A phenylalanine in a loop stands out at this site on the tail fiber assembly protein of the Citrobacter freundii complex, and two helices of a 79-residue minibinder close around it. All structures and binding changes here come from a computational model judging predicted interfaces, not from measurement.

Target sequence: MFLRDEKGNDWYDVIELFDESTTLKIGYDDDGRVRTFSTNIHALFPVNLSVVELPATEANLRVKLGADWFYQDGKLQQICDYQAQAEAERDRRMAEMTARIDWLEAAQKDGDISAEEETELAALRASRTKLRRLDLSSAPDINWP

Starting binder: GREYSIDEILDLMASLLKGTSREQVEEIVAFFRKTKDKKKRKHLLEAIEQQFSLYAEETGQYTEEMQELLAQLHERILQ

The two are predicted to dock like this:
Amino acid sequence: MFLRDEKGNDWYDVIELFDESTTLKIGYDDDGRVRTFSTNIHALFPVNLSVVELPATEANLRVKLGADWFYQDGKLQQICDYQAQAEAERDRRMAEMTARIDWLEAAQKDGDISAEEETELAALRASRTKLRRLDLSSAPDINWP
Amino acid sequence: GREYSIDEILDLMASLLKGTSREQVEEIVAFFRKTKDKKKRKHLLEAIEQQFSLYAEETGQYTEEMQELLAQLHERILQ
Repeated sequence: MFLRDEKGNDWYDVIELFDESTTLKIGYDDDGRVRTFSTNIHALFPVNLSVVELPATEANLRVKLGADWFYQDGKLQQICDYQAQAEAERDRRMAEMTARIDWLEAAQKDGDISAEEETELAALRASRTKLRRLDLSSAPDINWP
Repeated sequence: GREYSIDEILDLMASLLKGTSREQVEEIVAFFRKTKDKKKRKHLLEAIEQQFSLYAEETGQYTEEMQELLAQLHERILQ
């Protein structure tokens, strides 16, 4: 069911057609990507989304907001782009290492760095280099440095 | 932190979101401001709370500011 928010009337015309609390309601966009969900119908206000009601099975309750969950072919599916997932994880790890490296580099520039911290800095730089050059084509089987 | 008005809570929550989540919350907030029915207003606040929580869970970003806004919004829903 596609719901357009023309001052909200589309949703409130149909909200009573849904089970109040025991089924899983899914809001998805034109590409089928899940944009919102709840078992509680009162926690939903779908804006320019299609809405479907599904059994609240263990499989369906694994749904999460994000790029990987779609409603397609009458089913809720996780369509995993493992390469994209690995790239996102590398970026997250890179950001963490870079934040610590930046702090240590600032301490070094200020002349306020211990020998232990210089050793940590060298190790982090080496790890970041390995991470930056890591071959992600074997996703999801990645050995993170 | 101080106690925020409902309008401040909603503006601050929307400002912390990005992408599609921000757009959806902004549309829900706009409808909330136009709606006078108390039952509908409560449901709209619940929808904002849900969408904000889904965003925070997906991103793993539960900052102190986000937690405070959620707590204050939840109290307004219970009133």

That phenylalanine, target F45, meets I28 and F31 from binder helix 2 and L44 and A47 from helix 3. Farther along helix 3, Q50 and Q51 hydrogen-bond to the target strand R35 to F37, while binder L54 and E58 rest against target L65.

## Round 1

Should we worry that F31Y, Q50I and L54I together might harm binding?

Result: Yes, binding is predicted to worsen. The binder shifts position, and its Y31 leaves target F45 to hydrogen-bond with D10. Binder I50 cannot make glutamine's bond to the target F37 backbone, and I54 has no steady partner. Any of these losses could matter, and the start remains the running best.

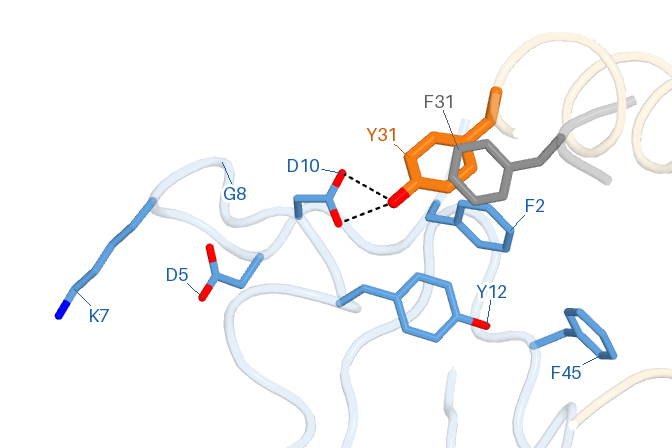
F31Y near target D10, Y12 and F45, with the old side chain gray, the new one orange and target residues blue. These views use one predicted model apiece and draw its polar contacts as dashes; a bond that most other predictions lack is treated as absent in the text.

## Round 2

After S21N, L44Y and E58K, does predicted binding go down?

Result: Yes, it goes down steeply. The variant cannot be placed reliably, so its contacts are unknown. Previously, binder S21 grazed target L65, L44 lay against target F45, and E58 against target L65 and G66. Crowding by tyrosine or the reversed charge could be responsible.

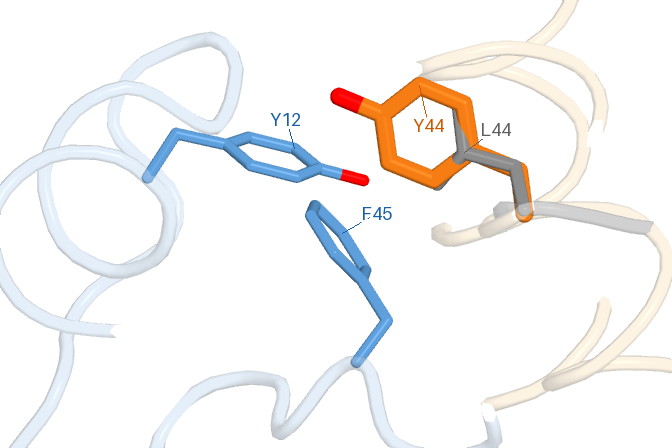
L44Y laid onto the earlier pose, beside target Y12 and F45.

## Round 3

Is T20I likely to hurt the interaction with the target?

Result: Yes, it is predicted to hurt badly. Binder T20, in helix 2, sits against target R35, and with isoleucine no dependable binding arrangement emerges. A small side chain with a hydroxyl may suit that charged neighbour better than a larger, greasy one.

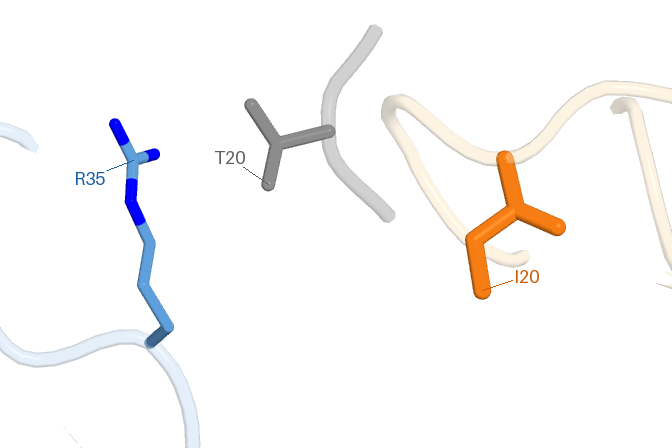
T20I laid onto the earlier pose, beside target R35.

## Round 4

If we swap in Q50L, L54F and E58R, does the binder hold on any differently?

Result: Yes, it is expected to lose much of its hold. The original helix 3 residues spanned target F37, A43, L65 and G66, whereas the variant's placement is uncertain. It removes a hydrogen-bonding amide, adds bulk and flips a charge at once, so the blame cannot be divided.

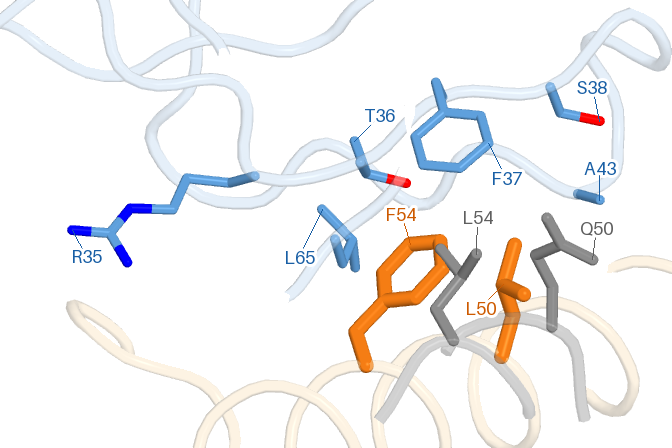
L54F and Q50L with target F37, A43 and L65.

## Round 5

For binding, is L44I an upgrade or a downgrade?

Result: A predicted downgrade. Isoleucine touches target F45 just as leucine did, and binder F31 even gains contact with target D5, E6 and V47. The contacts do not explain the decline, though isoleucine's branch near the backbone may fit this helix less well.

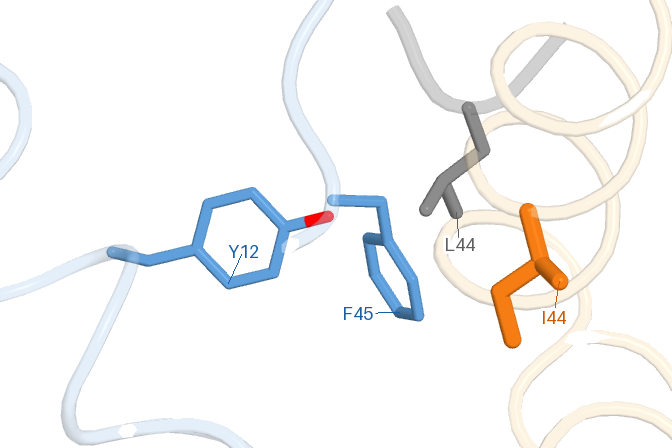
L44I beside target Y12 and F45.

## Round 6

Does the Q51E variant retain less affinity than the running best?

Result: Yes, its computed affinity is lower. Binder E51 keeps the hydrogen bond to target T36 but loses the one to the R35 backbone. Glutamine can donate a hydrogen to a backbone carbonyl and charged glutamate cannot, which may explain this. Binder T20, F31 and Q50 also lose touch with target R35, K7 and A43, respectively.

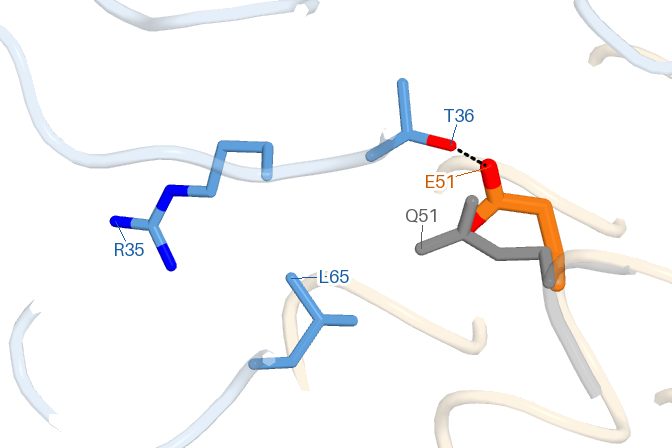
Q51E with target R35, T36 and L65.

## Round 7

Is there reason to fear that T20M, F31E and E65K might damage binding?

Result: Yes, binding is predicted to weaken. Binder M20 still meets target R35, and position 65, in helix 4, has no lasting contact either way. Binder E31 keeps target F45 but gives up K7, G8 and Y12. Losing the broad aromatic ring is a plausible cause, though this round does not isolate it.

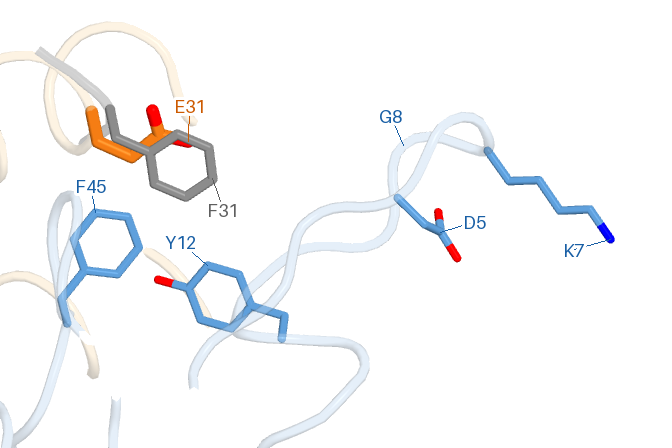
F31E with target K7, G8, Y12 and F45.

## Round 8

With H43N, E46W and L54N, does modelled binding fall?

Result: Yes, it falls a long way. Before these helix 3 changes, H43 hydrogen-bonded to target H42, E46 skimmed target H42 and A43, and L54 covered target F37 and L65. No trustworthy pose remains. Polar asparagine may cover that hydrophobic patch poorly, but the other changes could contribute as much.

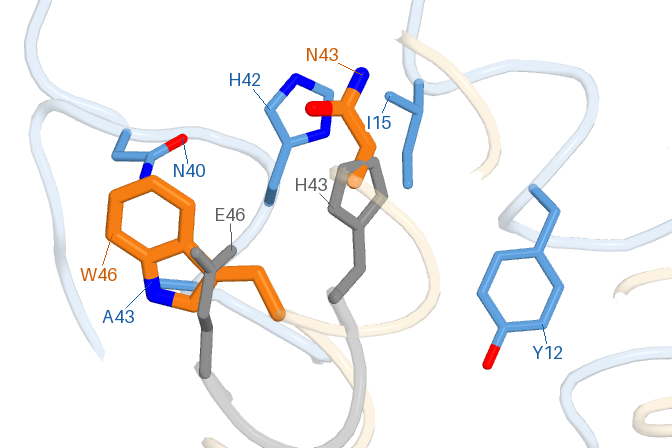
H43N and E46W near target Y12, H42 and A43.

## Round 9

Are T20Y, E26K and D37S likely to harm the interaction?

Result: Yes, severe harm is predicted. The model cannot settle the binder on the target. Of the original residues, only T20 had a steady partner, target R35. Suspicion therefore falls on the bulky tyrosine, in line with round 3, although indirect effects of the other changes remain possible.

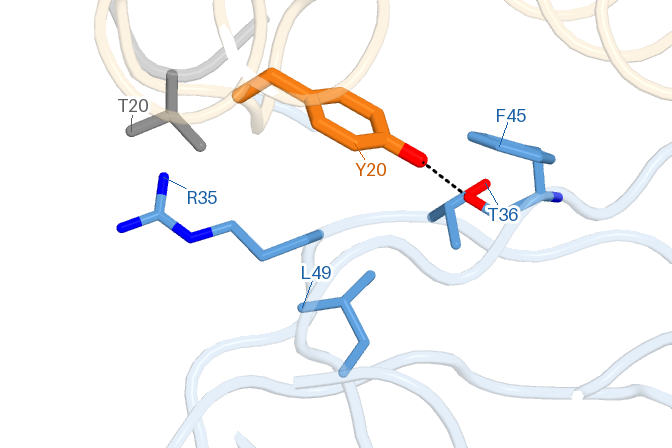
T20Y with target R35, T36, F45 and L49.

## Round 10

If we swap in E46R, does the binder's hold change?

Result: Yes, it is predicted to hold on far better. This helix 3 position only brushes target H42 and A43, both before and after, so direct contacts do not account for the gain. Replacing a negative charge with a positive one may suit a site that includes acidic D5 and E6. E46R is carried forward in the new running best.

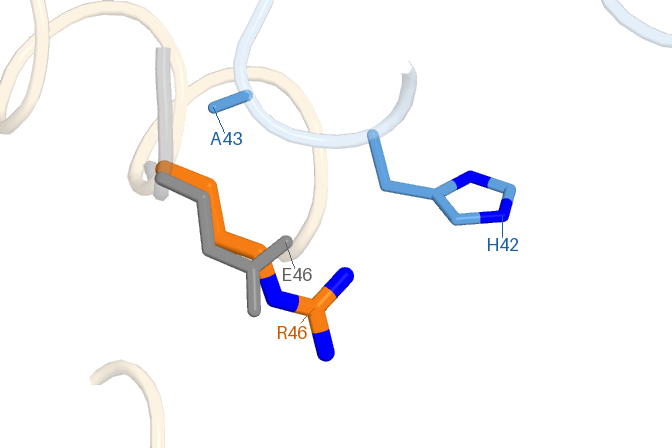
E46R beside target H42 and A43.

## Round 11

Is L54Y a step up or a step down for binding?

Result: A large predicted step down. Binder Y54 stays against target F37 and L65, leaves T36, and hydrogen-bonds to the F37 backbone. Meanwhile binder Q50 loses its own bond to that backbone, and E27 and A47 part from target V47 and F45. The larger ring may disturb its surroundings more than new contacts, including a salt bridge from binder E23 to target R35, can repay.

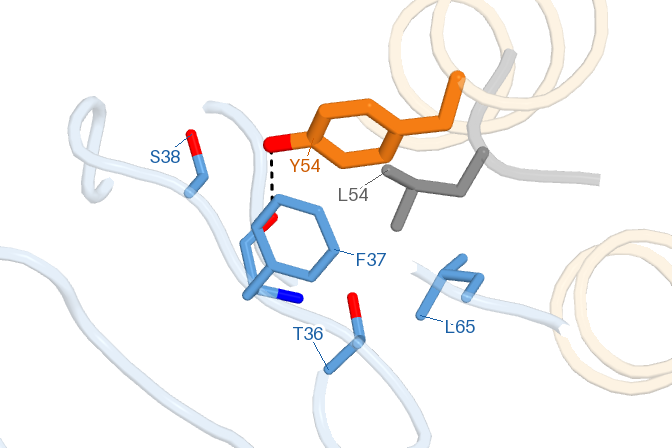
L54Y with target T36, F37, S38 and L65.

## Round 12

Does a variant with F31Y, Q51H and L54I retain less affinity than the running best?

Result: No, its predicted affinity is higher. Binder F31 lay against target E6 and F45. Y31 keeps F45, reaches target D5, G8 and V47, and hydrogen-bonds to the D5 backbone, as its added hydroxyl allows. Binder H51 loses the bond to the target R35 backbone but keeps the one to T36 and rests against it, while I54 leaves T36 and still covers target F37 and L65. Elsewhere, binder E23 forms a salt bridge with target R35.

All three changes are carried forward, and none can claim the credit alone. F31Y and L54I also appeared in round 1, with Q50I and without E46R or Q51H, so the company they keep appears to matter.

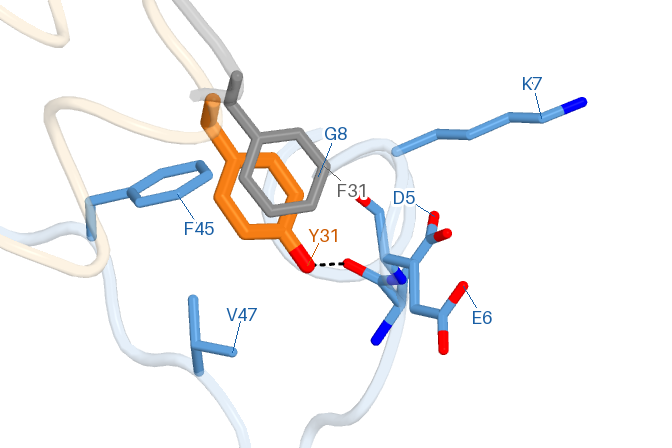
F31Y with target D5, G8, F45 and V47.

## Round 13

Should we be concerned that Q50Y might spoil binding?

Result: Yes, binding is predicted to worsen greatly. Binder Q50 hydrogen-bonds to the target F37 backbone and fits against S38 and A43, whereas the tyrosine variant has no reliable placement. A rigid ring probably cannot reproduce the slender amide's fit along the strand.

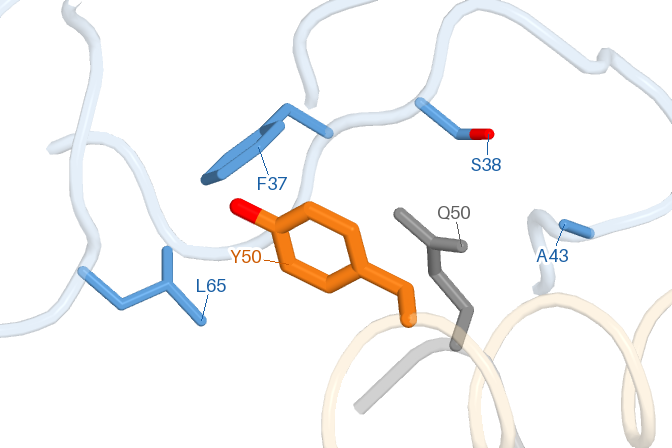
Q50Y laid onto the earlier pose, near target F37, S38 and A43.

## Round 14

After Y31E, does computed binding drop?

Result: Yes, it drops sharply. The binder loses the ring that lay across target D5, G8, F45 and V47, and its position becomes uncertain. Glutamate offers less packing surface and may be repelled by target D5 and E6. This single change supports the suspicion from round 7.

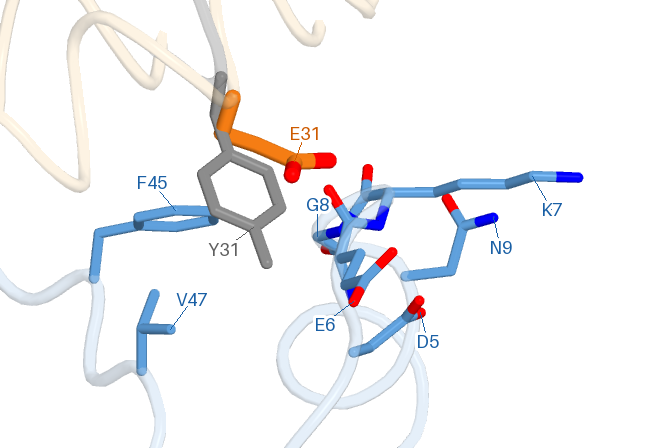
Y31E laid onto the earlier pose, near target D5, E6, F45 and V47.

## Round 15

Would E27N, K34H and E58P be expected to hurt the interaction?

Result: Yes, the predicted damage is large. Binder E58 lay against target K64 and L65 and hydrogen-bonded to the backbone of L65 and G66. Proline keeps none of this and tends to distort helices, making it the likeliest cause, though it is not tested alone. In helix 2, N27 settles against target V47, while H34 loses lysine's faint contact with target E6.

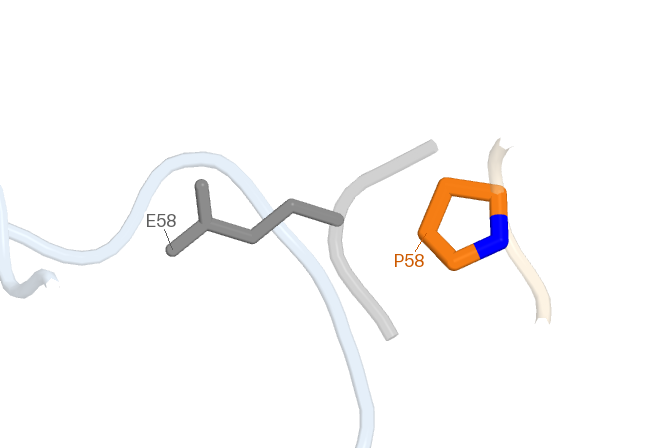
E58P with the old binder laid onto the new pose and no target residue close enough to draw.

## Round 16

With K34Q swapped in, does the binder grip the target any differently?

Result: Not really; predicted binding is about the same. Binder K34 grazes target E6 and Q34 grazes target K7, suggesting a rim position that contributes little. The running best keeps K34.

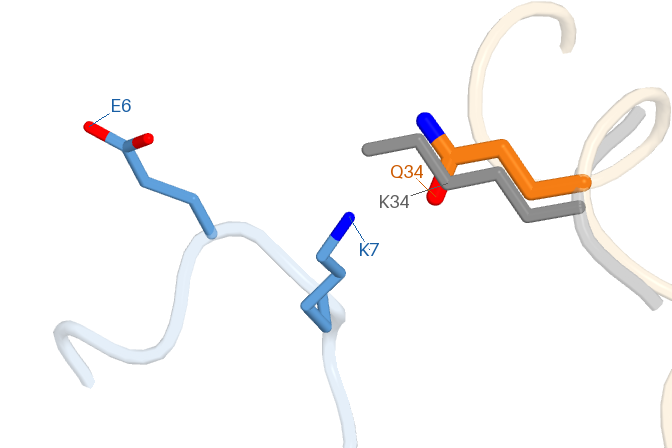
K34Q beside target E6 and K7.

## What this target wants

The best design overall carries F31Y, E46R, Q51H and L54I. It is predicted to bind far better than the start, with a confidently modelled interface.

Final binder: GREYSIDEILDLMASLLKGTSREQVEEIVAYFRKTKDKKKRKHLLRAIEQHFSIYAEETGQYTEEMQELLAQLHERILQ

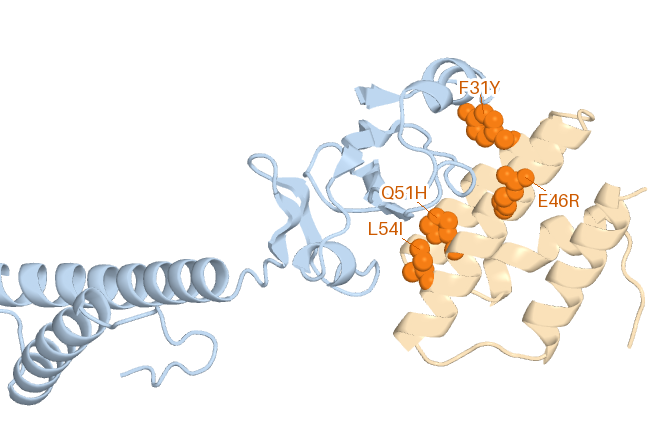
The final complex, with the target pale blue, the binder pale orange and side chains that differ from the start as orange spheres.

Around target F45, the predictions favor hydrophobic cover from binder I28 and L44, with an aromatic ring at 31, where tyrosine can also bond to the target D5 backbone. Along the target strand they favor polar binder residues: Q50 for the F37 backbone, histidine or glutamine at 51 for T36, and small T20 with acidic E23 for R35.

Near target H42, the favored binder keeps H43 and has arginine rather than glutamate at 46, the only change predicted to help on its own. Near target L65, it has leucine or isoleucine at 54 and keeps E58 to bond with the loop's backbone.

The predictions argue against glutamate at binder 31 or 51, larger hydrophobic residues at 20, isoleucine at 44, and tyrosine at 50 or 54. Replacing E58 with a positive residue or proline also looks unfavorable, though that evidence comes only from combined changes.